# Minibinder swaps against BetI 1

The target was the HTH-type transcriptional regulator BetI 1 from *Chromohalobacter salexigens*.

Target sequence: MPKLGMQPIRRRQLIQATLETIDDVGLADATIARIAKRAGVSAGIISHYFGGKDGLLESAMRQILWDLGDAVARRRAQGVESPREHIRAIIDGNFDRSQVNKTVMKTWLAFWSVSMHRPDLQRLQRVNDRWLYSNLCHHFRRCLPRPEAQQAARGLAAMIDGLWLRGALAPQGIDVDRARQLAYDYVEEQLARSTSHAPTDA

Starting binder: MTKREEAKAVLAKVKAAGNPNAYKKEMLAVLEKDGNQELLEFVDLFIGYDLDHPESGEKLAEILEFLLFED

Predicted structure:
Amino acid sequence: MPKLGMQPIRRRQLIQATLETIDDVGLADATIARIAKRAGVSAGIISHYFGGKDGLLESAMRQILWDLGDAVARRRAQGVESPREHIRAIIDGNFDRSQVNKTVMKTWLAFWSVSMHRPDLQRLQRVNDRWLYSNLCHHFRRCLPRPEAQQAARGLAAMIDGLWLRGALAPQGIDVDRARQLAYDYVEEQLARSTSHAPTDA
Amino acid sequence: MTKREEAKAVLAKVKAAGNPNAYKKEMLAVLEKDGNQELLEFVDLFIGYDLDHPESGEKLAEILEFLLFED
């Protein structure tokens, strides 16, 4: 967690330098010295405000999650009303350009690997997973009975992550349109399971 | 007083004003008074790392809306 008192512009510059360094040399070789040099700051500033490389990785992941939230919010601002539309906005945000570029994808893969051995990072991953699930489940519950909504949300969250991961590992990159369509088709199949209720707006 | 009623009242103010950032302290106070550990972890996920993020008020409002969910 960044310490209070760091200017937002400097914090953003350090996070960007971290992402660029990971993209250039990989996480293992993304030393504090390299990140500090790229950002034009001392290594002592990084240690003071972030506690080291793991803190920088955590901060970079939190920035990626903010970008995801922004991508969803921008789509919601286009007049989204129904549960279906809200769920599609969440899908589309997860496949926004801010989330499917190679730098972000490399950073996520590195984060997942490191987090398996770092309790604080593992907690961040679990909280993030629950955030996605809870948002999907909220909107499915507006048009499905609770057990079915929970199942649909768990399935969709897993499908988003799986489509994203396979795209990140694909030599040709992710096919965003195909990934979105597969997720949309899943949503429609889940909504068709309840013929006694029409989709409702909030 | 009910925490759900407090959340509704604050969210109504946010909607009427169209400025969630003006209500960050009030929304956080409701969430902290409620004490739901999961919601506080969502606050920490986003707000705990960038208190001045321009969308922090909007994110707090999203988290506060979870107090309105009932089934």

All structures and binding effects described here came from computation, and none was measured in an experiment.

## Y49->L + F69->D

Binder loop residue Y49 lay against target P2, S59 and R62, while F69 in helix 4 touched target H138. The mutant scored far below the starting design, which remained the current lead. It could not be placed reliably on the target, so contacts offered no explanation.

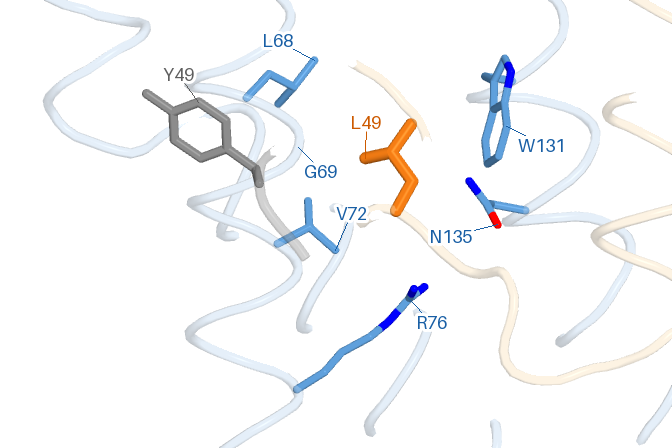
Y49->L near target L68, V72, R76 and W131, with the old binder overlaid on the new pose, the old side chain gray, the new one orange and target residues blue. These views use one predicted model apiece and draw its polar contacts as dashes; the discussion ignores those that don't recur across predictions.

## E41->D + F42->M + F69->D

In binder helix 3, E41 touched target V127 and F42 covered V127, R130 and W131; binder F69 met H138. Predicted binding was about unchanged, and the swaps were not kept. D41 added a salt bridge to target R123, M42 retained the ring's partners, and D69 hydrogen-bonded to H138. Lost packing around target W66 may have offset these gains.

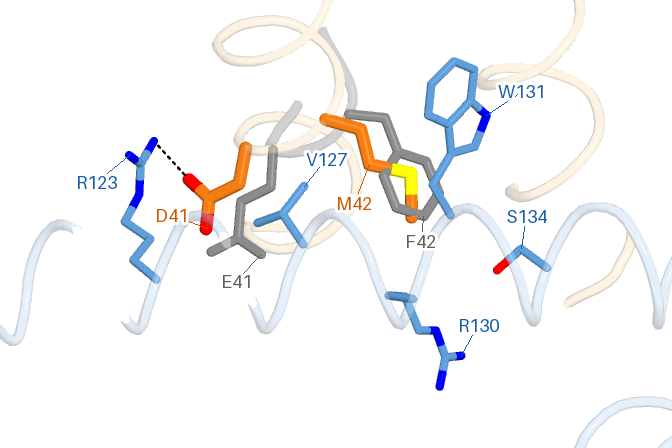
E41->D + F42->M beside target R123, V127, R130 and W131.

## E38->T + I47->W + H53->L

E38 in binder helix 3 formed a salt bridge with target R130, while I47 and loop residue H53 rested on target W66. These swaps were predicted to impair binding severely. No dependable pose emerged, leaving the lost charge pair and crowding by tryptophan as untested explanations.

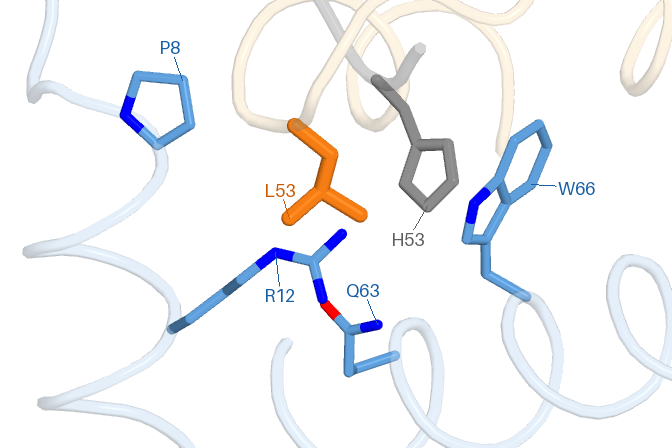
H53->L with target P8, R12, Q63 and W66.

## Y49->L + E62->Y + D71->Q

Binder Y49 contacted target P2, S59 and R62, while E62 in helix 4 and the terminal D71 paired with target R76 and R146, respectively. The mutant scored far below the current lead. Its placement was uncertain. Both mutants carrying Y49->L had now fared badly, but neither isolated that swap.

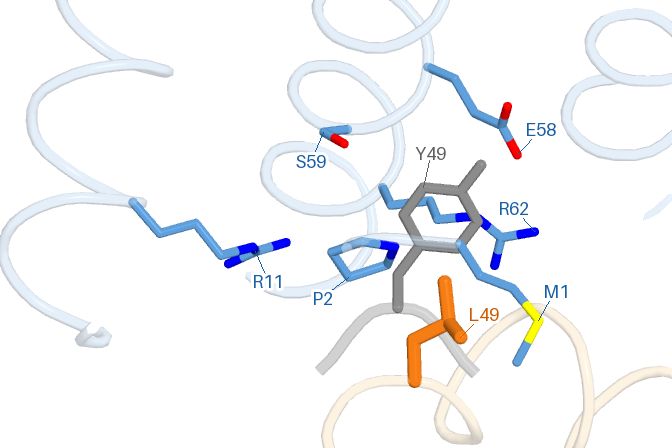
Y49->L with target P2, R11, S59 and R62.

## L45->D + Y49->W + H53->Y

L45 in binder helix 3 sat among target L65, L124 and V127. In the binder loop, Y49 reached target P2, S59 and R62, and H53 met W66. Predicted binding fell sharply, with no trustworthy pose. Putting a charge into a hydrophobic patch was plausibly costly, though the larger loop residues could also have contributed.

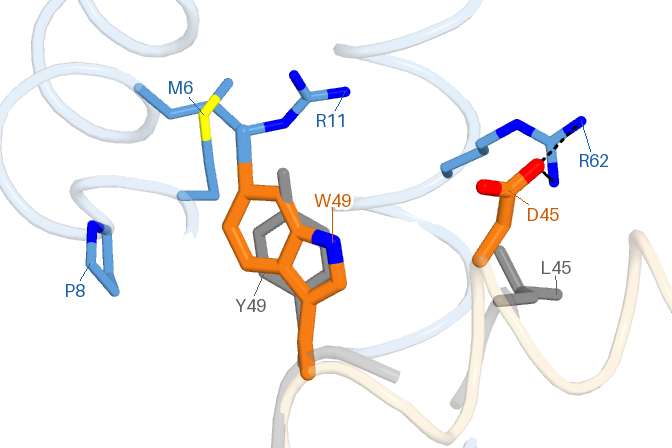
L45->D + Y49->W near target M6, P8, R11 and R62, with the old binder overlaid on the new pose.

## E55->I

E55 in binder helix 4 touched target W66 and lay near the similarly charged D70. This swap alone scored far below the current lead. No reliable complex was available to explain why removing an apparent repulsion hurt; the position may simply have needed a polar side chain.

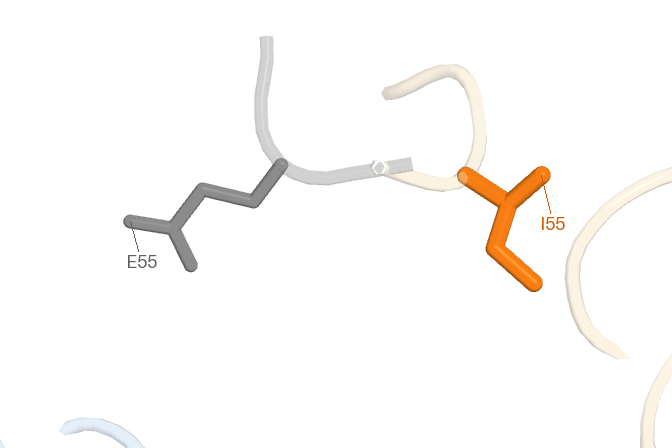
E55->I, with the old binder overlaid on the new pose and no target residue close enough to draw.

## F42->M

The ring of binder F42 lay across target V127, R130 and W131. By itself, methionine was predicted to impair binding, and the pose became uncertain. Its earlier tolerance alongside E41->D + F69->D suggested that its effect depended on the accompanying swaps.

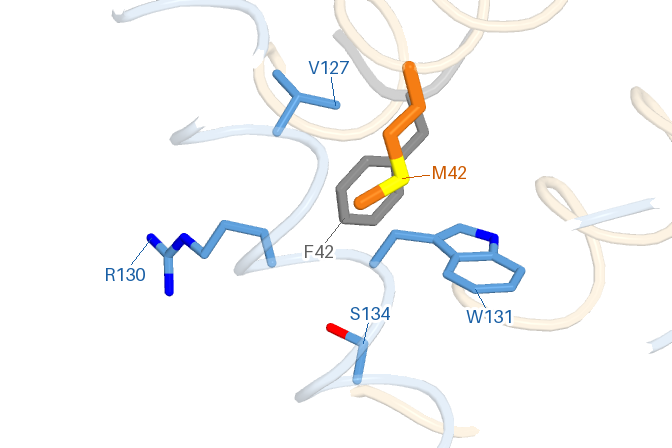
F42->M beside target V127, R130, W131 and S134.

## L45->V + F69->D

Binder L45 nestled against target L65, L124 and V127, and F69 against target H138. The mutant scored about level with the current lead, still the starting design, and was set aside. V45 kept target L124 and V127 but lost L65, while D69 hydrogen-bonded to H138. A smaller hydrophobic residue seemed acceptable at position 45.

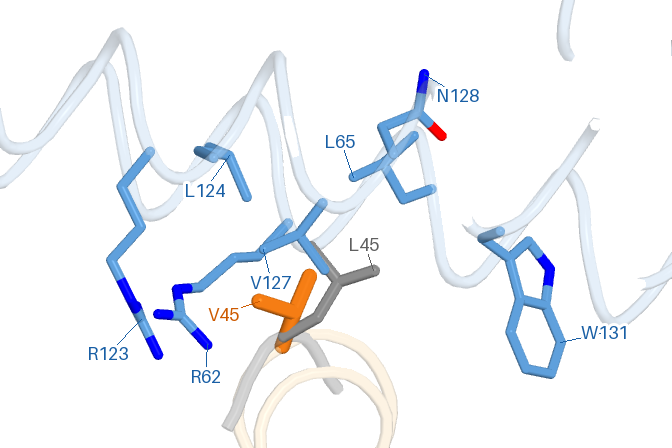
L45->V among target R62, L65, L124 and V127.

## L45->V + E62->M

Binder L45 occupied the same hydrophobic patch, and E62 made a salt bridge with target R76. The pair was predicted to improve binding greatly, and this mutant became the current lead.

V45 touched target L65, L124 and V127, while M62 spread across V72, A73, R76 and W131. A flexible nonpolar chain probably suited that largely hydrophobic surface better than a carboxylate. Neither swap was tested alone, so the gain belonged to the pair.

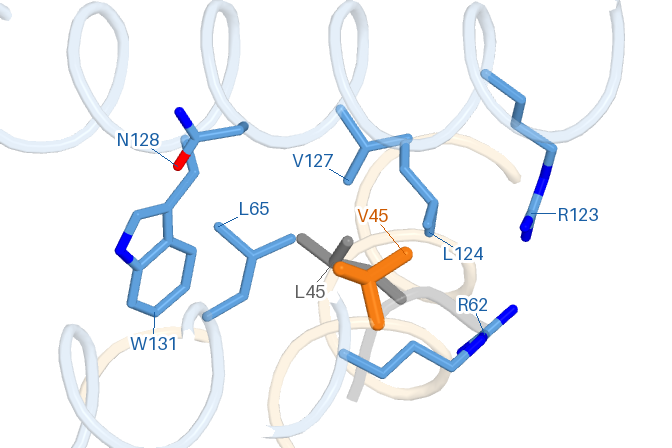
L45->V with target L65, L124, V127 and W131.

## E41->D + F42->M + E58->T

In the new lead, binder E41 paired with target R123 and R126 and touched V127, while F42 contacted V127, R130, W131 and S134. E58 in binder helix 4 lay along target A73 and A77 and bridged to R76. The mutant scored above the current lead, and all three swaps were carried forward.

D41 retained target R123 and V127, M42 retained R130 and W131, and T58 retained A73 and R76. Elsewhere, binder F46 reached target G69 and I47 gained a backbone hydrogen bond to W66. The smaller side chains may have let the helices settle differently.

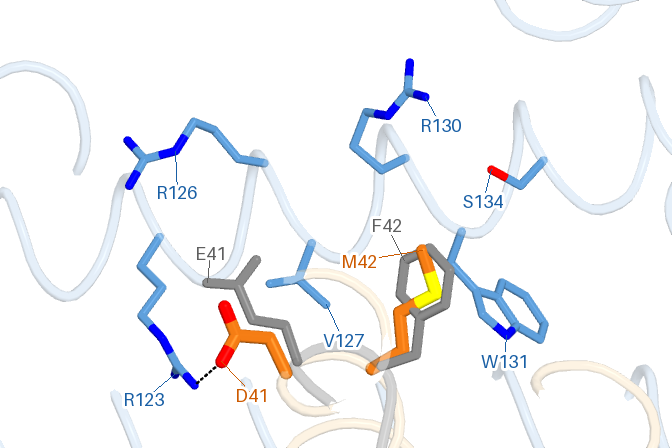
E41->D + F42->M near target R123, R126, V127, R130 and W131.

## F69->D

Binder F69 now leaned on target H138 and R141. Aspartate was predicted to improve binding slightly and joined the current lead. D69 stayed against target H138, hydrogen-bonded to it and formed a salt bridge with R142. An acid likely complemented this basic edge of the site, although the benefit had not shown in earlier combinations.

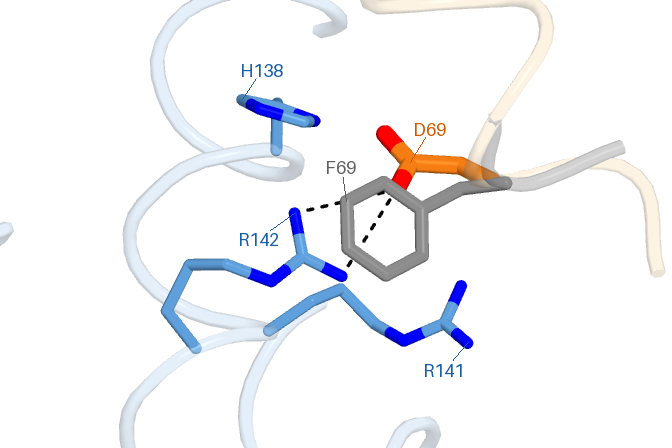
F69->D beside target H138, R141 and R142.

## H53->D + E65->Q

Binder H53 touched target W66 and D70, while E65 in helix 4 paired with target R76 and met H138. The mutant scored below the current lead. D53 kept target W66 but brought negative charge near D70, and Q65 reduced the R76 salt bridge to a hydrogen bond. Either electrostatic change could have accounted for the decline.

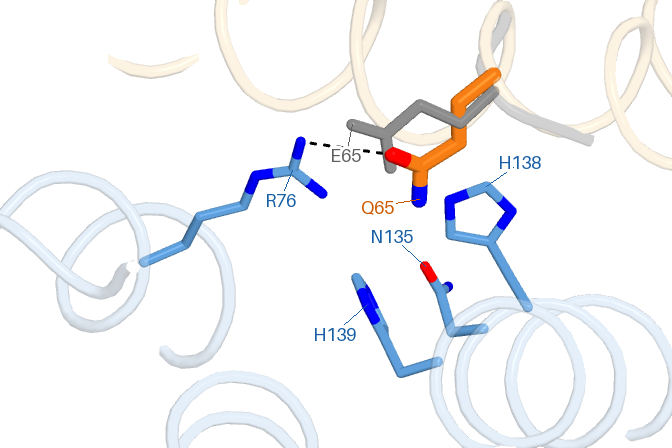
E65->Q with target R76, N135, H138 and H139.

## D44->Y + I47->V

In binder helix 3, D44 formed salt bridges with target R62 and R123, and I47 made a backbone hydrogen bond to W66. Predicted binding hardly moved, so the current lead stood. Y44 lay against target M1 and R62, with a backbone hydrogen bond to the latter, perhaps compensating for the lost charge pairs. V47 preserved the bond to W66.

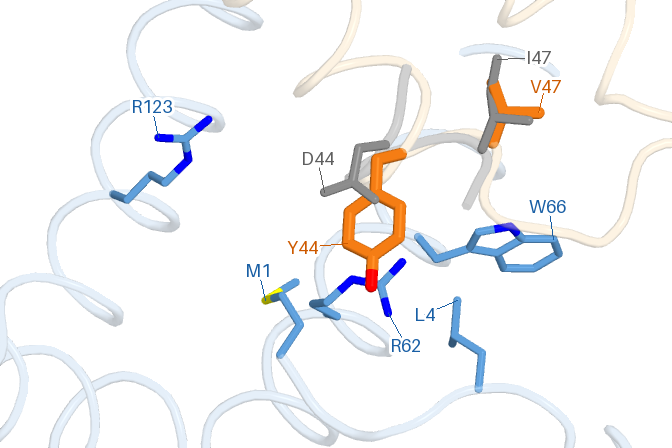
D44->Y + I47->V near target M1, R62, W66 and R123.

## I47->V + T58->I

Binder I47 had its backbone bond to target W66, and T58 touched target A73 and R76. This mutant scored on a par with the current lead and was not adopted. V47 again kept the bond, which probably depended little on the side chain. I58 also reached target A77, but contacts lost by binder M42 and F46 may have cancelled any benefit.

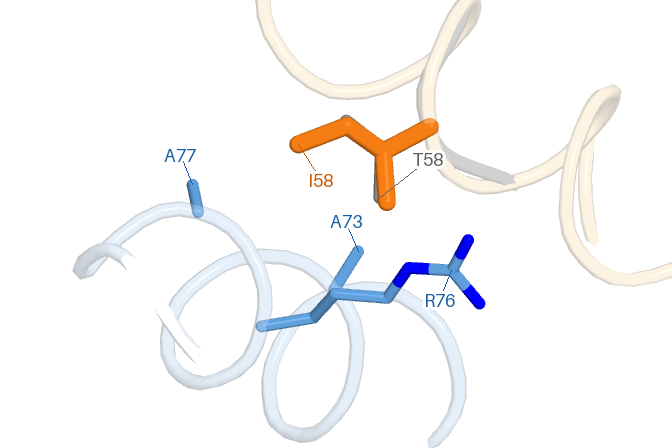
T58->I beside target A73, R76 and A77.

## M42->Y + K59->T + E65->D

Binder M42 contacted target V127, R130 and W131. In helix 4, K59 hydrogen-bonded to the backbone of target W66 and touched G69 and D70, while binder E65 engaged R76 and H138. A large loss of binding was predicted. Shorter side chains at 59 and 65 might have missed their partners, but without a credible pose the cause stayed open.

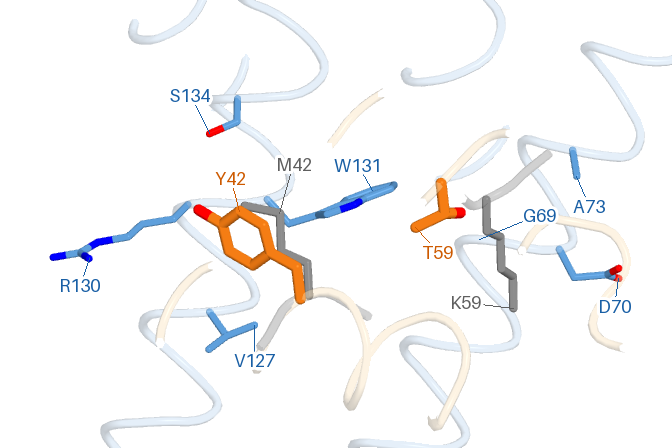
M42->Y + K59->T with target G69, D70, V127, R130 and W131.

## D41->F + E55->R + E65->Y

Binder D41 paired with target R123, E55 lay against target D70 and R74, and E65 bridged to target R76 and touched H138. The mutant scored below the current lead.

F41 reached target R62, R123, L124 and V127, and Y65 hydrogen-bonded to R76 while touching N135, H138 and H139. Binder R55 paired with target D70 but approached the positive R74. Binder R4 and K15 also neared target arginines, and E38 lost its bridge to R130. Repulsion and lost salt bridges probably outweighed the added packing.

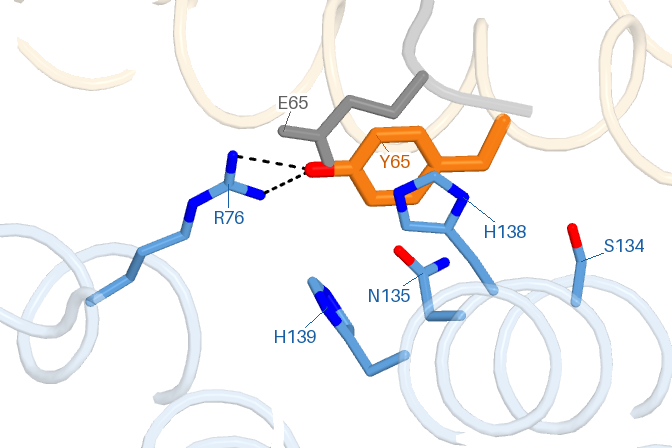
E65->Y among target R76, N135, H138 and H139.

## The final design

The best design carried E41->D + F42->M + L45->V + E58->T + E62->M + F69->D. It scored far above the start, and its interface was predicted with confidence.

Final binder: MTKREEAKAVLAKVKAAGNPNAYKKEMLAVLEKDGNQELLDMVDVFIGYDLDHPESGTKLAMILEFLLDED

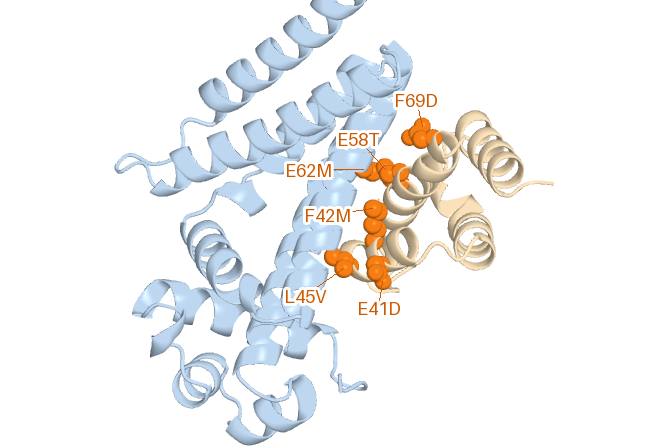
The whole final complex, with the target pale blue, the binder pale orange and side chains that differ from the start as orange spheres.

## What the predictions favored

The predictions favored a hydrophobic center built from binder helices 3 and 4. M42, V45 and F46 covered target L65, V127 and W131, M62 reached V72, A73 and W131, and F66 lay on S134 and N135. Valine at 45 together with methionine at 62 gave the largest predicted gain, whereas methionine at 42 was acceptable only in combination.

Around that center, the arginine-rich target favored acids. Binder E38 paired with target R130, D41 with R123, D44 with R62 and R123, E65 with R76, and D69 with R142. Binder H53, E55 and K59 supplied polar side chains near target W66 and D70. Tyrosine at 44, valine at 47 and isoleucine at 58 were tolerated in the pairs tested.

The clearest swap to avoid was isoleucine at binder position 55. Combined mutants argued less directly against a charge at 45, replacing Y49, an acid at 53 beside target D70, giving up glutamate at 65, and placing positive side chains near the target's arginines.